The starting design is a 70-residue minibinder that lays its helices across a largely helical face of a DNA repair protein from Flavobacteriaceae, possibly just one domain of that protein. Every structure and binding outcome here comes from a prediction model, with nothing measured at the bench.

Target sequence: MTETISEIELKYSPTTTKQDRPKIINSQSAYKVLLDNWDKDTIELYEEFKVLLLNRANEVLGIYTVSKGGLHATMVDLKLLFAVILKSASSNVILVHNHPSGNLKPSQADKQLYNKIKKVADYLDVTILDNMIISKEDYCSFVDGGY

Starting binder sequence: NAEDEIVEEFIKEASKFEILRLYIEYLRKYKANGISPEEAHDMAMKKARKELLKELASSGGMTAEEYENQ

Predicted complex (target, then binder):
Amino acid sequence: MTETISEIELKYSPTTTKQDRPKIINSQSAYKVLLDNWDKDTIELYEEFKVLLLNRANEVLGIYTVSKGGLHATMVDLKLLFAVILKSASSNVILVHNHPSGNLKPSQADKQLYNKIKKVADYLDVTILDNMIISKEDYCSFVDGGY
Amino acid sequence: NAEDEIVEEFIKEASKFEILRLYIEYLRKYKANGISPEEAHDMAMKKARKELLKELASSGGMTAEEYENQ
């Protein structure tokens, strides 16, 4: 009996307790949390798409890895993404993926994925605060960059 | 139009995830009763999570009250 367990056991791994939750106040504070919680051995090897899960006070509830090994619309399962957001009781989220090369310029695929996620988020009344691209050395914020 | 197709595809597939199905059901209900989008989200999320956790509690997991109070 395995099929009913998979939905109930959708896991994210909160990295904080209520007393120790980082608070996100800007893109740089988000980058620090994201980098501190990204595997240094893989950040320059392959792309991962993650979601930073926040309460309404913008305190970090957790970080969930949505996909590994490639980034385009078919590699990010929107149903899984929004199920995790709701199961975590998140009110605000930040979308993030890395570019292993360190090139932080958004690709057309990055922009298309973001627009697709925004459309579903708008329907669901889920607040997306930012979409970020990170590398080991720096980040690009879509909101700060006017994308 | 293409934007409606993205949302329609999402809704069609969302039933695979009980939390999404419950959330969408309550979200629509609250918005139909004139509740603001932000408030409807909070209410629907809380209600859907509580109902899902009742099913988990019957299998020996965390109670809905415990989960809600995290």

On the binder's first helix, F10 sits among target L78, K79, F82, V120 and L124, while V7 and I11 lean against target Y123. The second helix extends this greasy contact, with I19, L20, Y23, I24 and L27 spread over a surface that includes target F82, A83, L86 and L124. The third helix reaches the target's loops, placing M45 near A89 and S90. Around the edge, binder E3 forms a salt bridge with target K119, binder K31 with target D125, and binder E38 and D42 with target R56.

Each round makes one or two replacements in the reference, meaning the best design up to that point, and is judged against it.

## Round 1: H41V/M45W

The model estimates that H41V/M45W weakens binding. In the reference, these third-helix residues cover neighbouring spots, H41 against target D125 and M45 against target L86, A89 and S90. The variant cannot be placed with confidence, so there are no new contacts to read. A rigid indole may fit poorly where a flexible methionine lay, or valine may be a poor neighbour for an aspartate, but the effects cannot be separated. The starting design remains the reference.

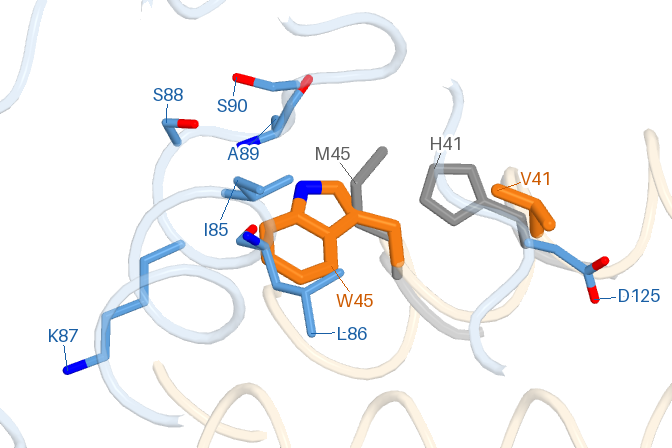
H41V/M45W laid onto the earlier design's pose near target L86, A89, S90 and D125, with old side chains in gray, new ones in orange and target residues in blue. The close-ups each come from a single predicted structure, whose polar contacts are dashed; the text follows the consensus of the predictions, so the two can differ.

## Round 2: E18K/I19M

Next comes E18K/I19M, a predicted step back from the reference. At the start of the binder's second helix, E18 has no lasting contact with the target, whereas I19 rests on target A83 and K87. The variant has no reliable pose. Trading a compact, branched side chain for a long, flexible one could loosen that contact, though the charge reversal next door may also matter. Neither is kept.

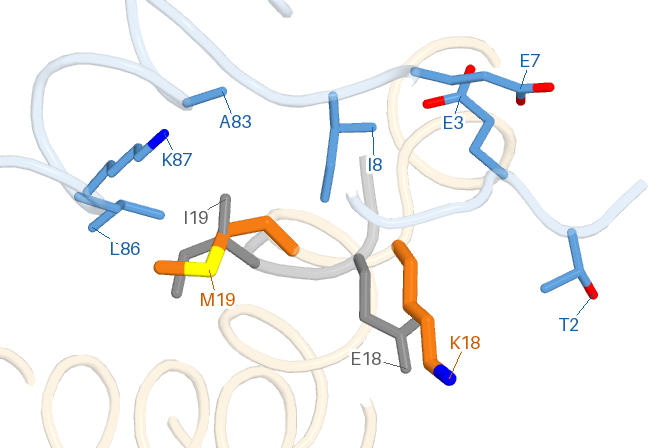
E18K/I19M, with target A83, L86 and K87 among the surrounding residues.

## Round 3: F10Y

For F10Y, the model expects binding to fall. Binder F10 is enclosed by target L78, F82, V120, L124 and the side chain of K79, and tyrosine leaves the pose uncertain. Only a hydroxyl has been added, but in a greasy pocket that group needs both room and a hydrogen-bond partner, and it may find neither. Phenylalanine stays.

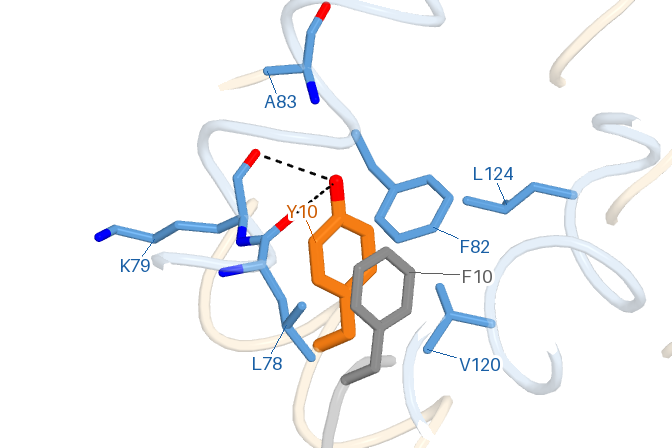
F10Y among target L78, K79, F82, V120 and L124.

## Round 4: F17I/Y23F

The F17I/Y23F variant shows essentially unchanged predicted binding. In the loop after the binder's first helix, I17 meets target K79 and A83 just as F17 did. F23 keeps the ring against target L86 and L124 but gives up the tyrosine's hydrogen bond to the L124 backbone. Nearby, binder E13 goes from lying against target K79 to forming a salt bridge with it.

Hydrophobic coverage seems to be what these positions mainly supply, although a gain and a loss could be cancelling. The reference is unchanged.

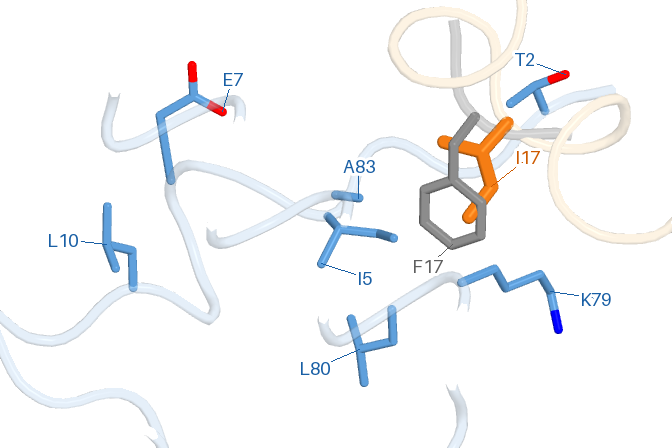
The F17I replacement beside target K79, L80 and A83.

## Round 5: K16L/I19L

If the binder acquires K16L/I19L, the complex is predicted to be less stable. K16, at the end of the binder's first helix, holds no persistent contact, so the known contact at stake is again that of I19 with target A83 and K87. The model finds no convincing placement, and this pair alone cannot tell us which leucine is responsible. Both are dropped.

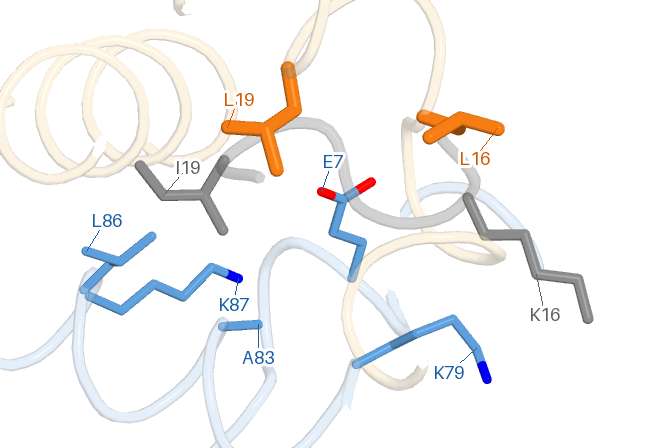
K16L/I19L laid onto the earlier design's pose near target K79, A83 and K87.

## Round 6: I19L

The model estimates that I19L alone diminishes binding. Again the pose is unresolved, so this replacement could account for the previous round without any help from K16L. Leucine matches isoleucine in size and greasiness but branches one carbon farther out. The likely reading is that the surface at target A83 and K87 favors isoleucine's particular shape, which also fits the methionine result. I19 stays.

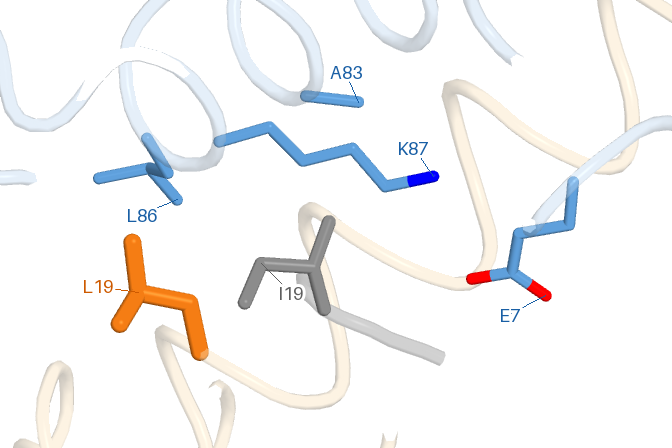
I19L laid onto the earlier design's pose, facing target A83, L86 and K87.

## Round 7: E13D/A14S

With E13D/A14S, the prediction is a regression from the reference. Binder E13 lies along target K79 and A14 just grazes it, while the variant yields no trustworthy pose. Aspartate has less reach than glutamate, and both new residues are poorer helix formers than those they replace. A less secure first helix is therefore plausible, though neither replacement is isolated. The pair is discarded.

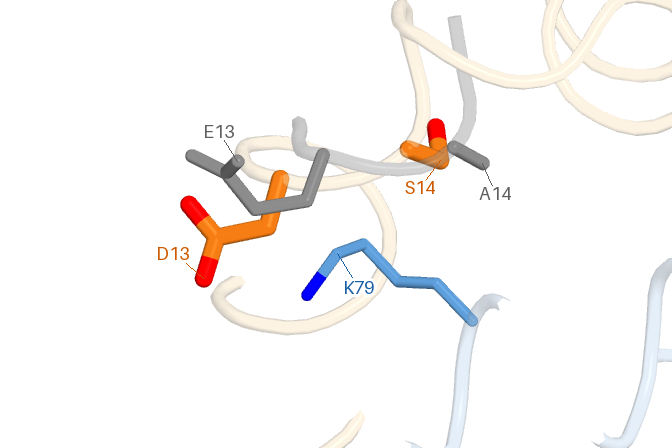
E13D/A14S next to target K79.

## Round 8: F10T

For F10T, binding is expected to drop. The ring that filled the space between target L78, K79, F82, V120 and L124 becomes a short, partly polar side chain, and the model can no longer settle on a pose. Threonine probably leaves much of the pocket empty. Taken with tyrosine, it suggests a site that needs bulk without polarity. The starting design is still the reference.

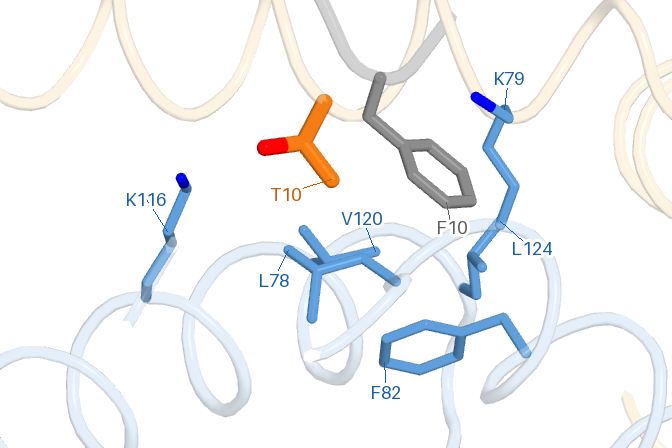
F10T in the site formed by target L78, K79, F82, V120 and L124.

## Round 9: K16E/G60K

The K16E/G60K variant shows much better predicted binding. Neither original binder residue engages the target consistently. E16 now touches target T2, while K60, in the third helix, remains out of regular contact. Binder E13 gains a salt bridge to target K79, and binder H41 eases away from target D125.

These small shifts hardly explain so large a gain. Swapping a positive charge for a negative one near target K79 may help, and replacing glycine may steady the third helix, but neither is tested alone. Both replacements enter the new reference.

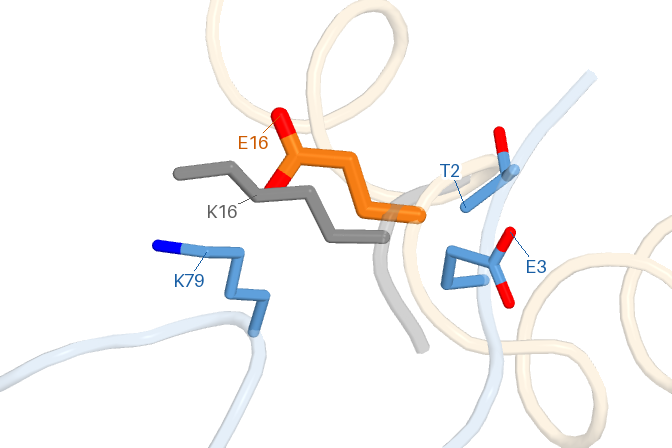
The K16E replacement with target T2, E3 and K79.

## Round 10: P37A/E38I

Should the binder take on P37A/E38I, the modelled complex is about as stable as before. At the start of the third helix, P37 sat against target D125 and E38 formed a salt bridge with target R56. Alanine and isoleucine merely brush those partners. The salt bridge thus looks dispensable, perhaps because ion pairs at an interface's edge compete with water. The reference stands.

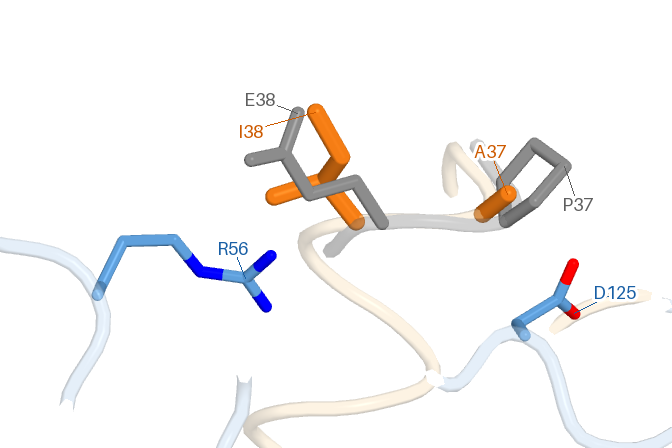
P37A/E38I beside target D125 and R56.

## Round 11: H41R

The model estimates that H41R reduces binding. In the reference, binder H41 makes only glancing contacts with a cluster that includes target R56, S90, S91 and D125. Arginine lies against D125 and hydrogen-bonds to its backbone, but also brings a positive charge close to R56. Binder E38 loses its close fit against R56, while binder I24 picks up target Y123.

Repulsion from R56 probably outweighs the added contacts, so a nearby acid is not enough to make a site suit arginine. Histidine is retained.

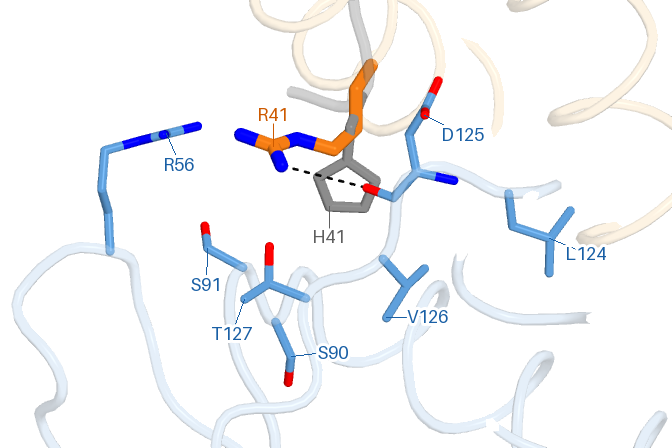
H41R among target R56, S90, S91 and D125.

## Round 12: L52D

L52D comes out as a predicted improvement on the reference. The leucine, on the binder's third helix, had no stable partner on the target, whereas aspartate forms a salt bridge with target K87. The bridge between binder E13 and target K79 disappears, yet the balance is favorable. The gain plausibly comes from turning an unengaged hydrophobic side chain into a complementary charge. L52D joins K16E/G60K in the reference.

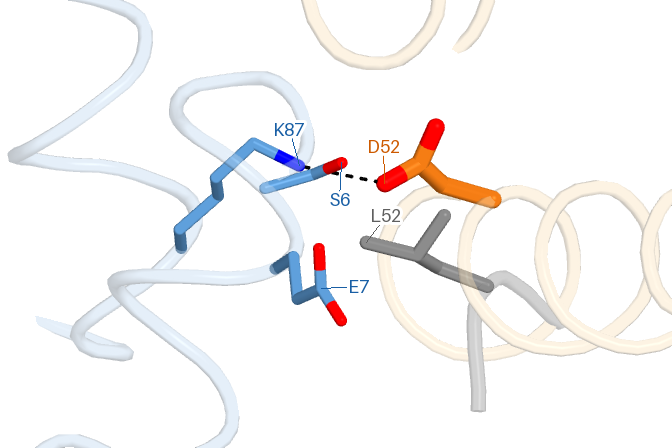
L52D with target K87, S6 and E7.

## Round 13: K31E/P37K

For K31E/P37K, the model expects weaker binding. Both binder positions bordered target D125, K31 through a salt bridge from the second helix and P37 through direct packing. Neither new residue holds on to the target. Binder H41 also loses a hydrogen bond to the target S90 backbone, while binder E13 settles against target K79.

Since loosening the P37 contact was tolerated in round 10, the charge reversal beside D125 is the likelier cause, though it is not isolated. Neither replacement goes forward.

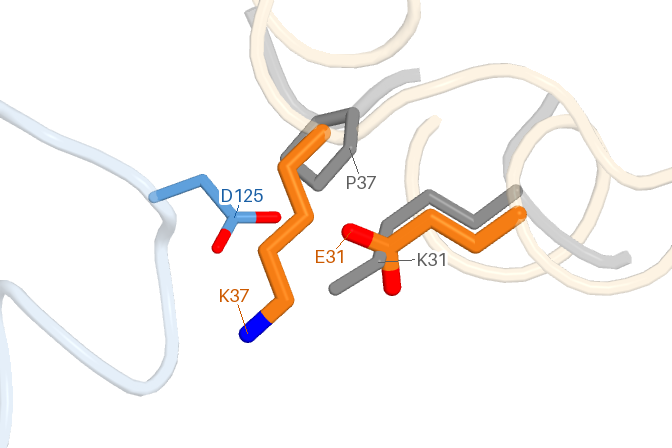
K31E/P37K around target D125.

## Round 14: F10K/P37Y

The F10K/P37Y variant shows far poorer predicted binding. The model cannot position it reliably, where the reference had F10 in its pocket and P37 against target D125. Lysine would put a charge among target L78, F82, V120 and L124, next to the positive K79. That fits the dislike of polarity inferred earlier, although the bulky tyrosine may add to the loss. The reference is kept.

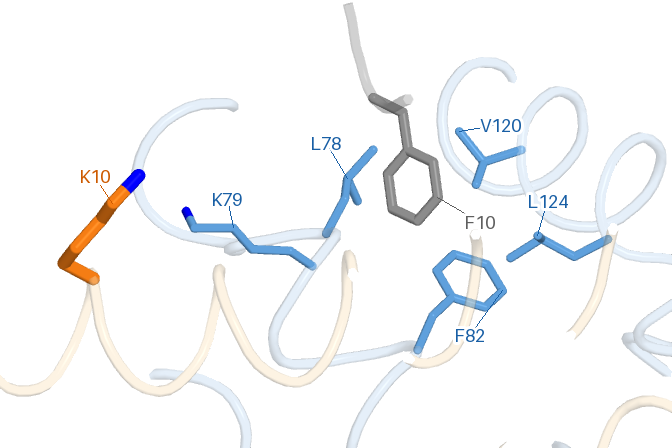
F10K laid onto the earlier design's pose among target L78, K79, F82, V120 and L124.

## Round 15: E38D/D52E

With E38D/D52E in the binder, the complex is predicted to be about as stable as before. D38 preserves the packing, salt bridge and backbone hydrogen bond that E38 made with target R56, and E52 still pairs with target K87. The target's long, flexible basic side chains can presumably accommodate either acid. The reference keeps E38 and D52.

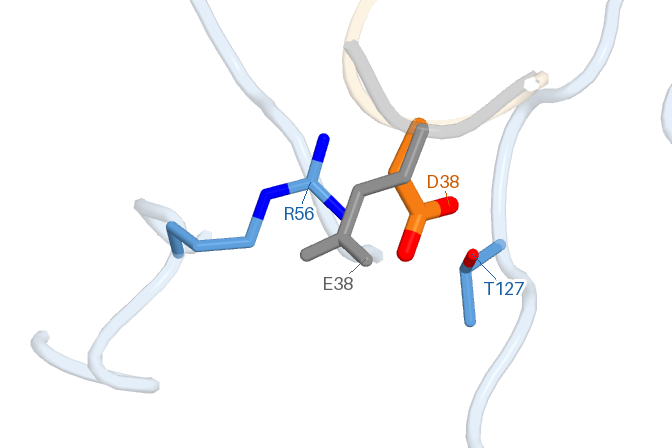
The E38D replacement near target R56 and T127.

## Round 16: E3R/E18P

The model estimates that E3R/E18P strengthens binding. Binder E3 no longer has its original salt bridge in the reference, and E18 is likewise unengaged. R3 now lies against target K119, and P18 lightly touches target I5. Binder E16 loses a contact with target K79, and binder F17 loses one with target I5.

The contacts offer no clear explanation, especially as R3 and K119 share a charge. Proline may help organize the start of the second helix, but the credit cannot be divided. Both replacements are carried forward.

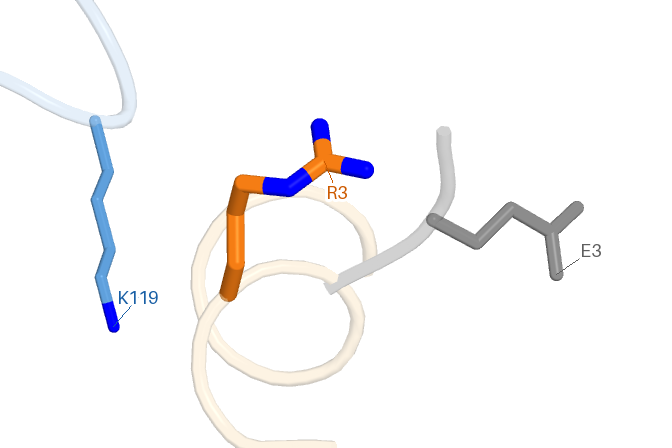
E3R beside target K119, with the old binder laid onto the new pose.

## The final design

The best design overall carries E3R/K16E/E18P/L52D/G60K. It is predicted to bind far better than the start, with a confidently modelled interface. The central hydrophobic residues are unchanged, and binder L56 and Y67 now also reach the target's first helix, L56 against I5 and E9, and Y67 through a hydrogen bond to E9.

Final binder sequence: NARDEIVEEFIKEASEFPILRLYIEYLRKYKANGISPEEAHDMAMKKARKEDLKELASSKGMTAEEYENQ

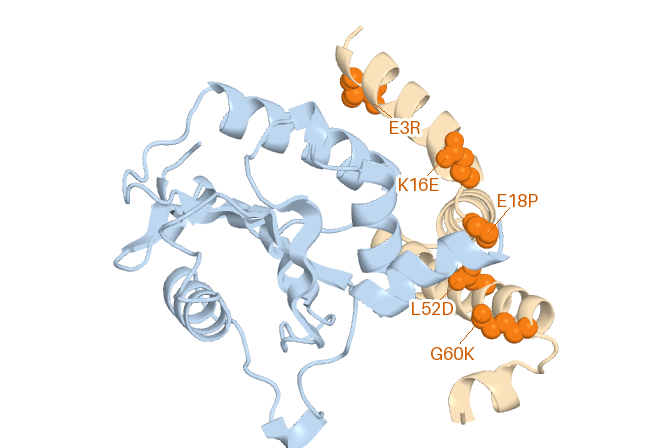
The whole final complex, with the target in pale blue, the binder in pale orange and side chains that differ from the start as orange spheres.

## What this target wants

The predictions favor a well-fitted hydrophobic centre: phenylalanine at binder position 10, in the pocket around target F82, V120 and L124, and isoleucine at 19, against target A83 and K87. Binder V7, I11, L20, I24, L27 and M45 complete the surface, though none was varied alone. Positions 17 and 23 appear to accept other hydrophobic side chains.

At the rim, they favor either acid at 52 for target K87, and keeping K31 and H41 near target D125. The contact from 38 to target R56 seems more forgiving. K16E/G60K and E3R/E18P are supported only as pairs. The changes to avoid are polar or small residues at 10, even conservative replacements at 19, arginine at 41 beside target R56, and probably an acid at 31 facing target D125.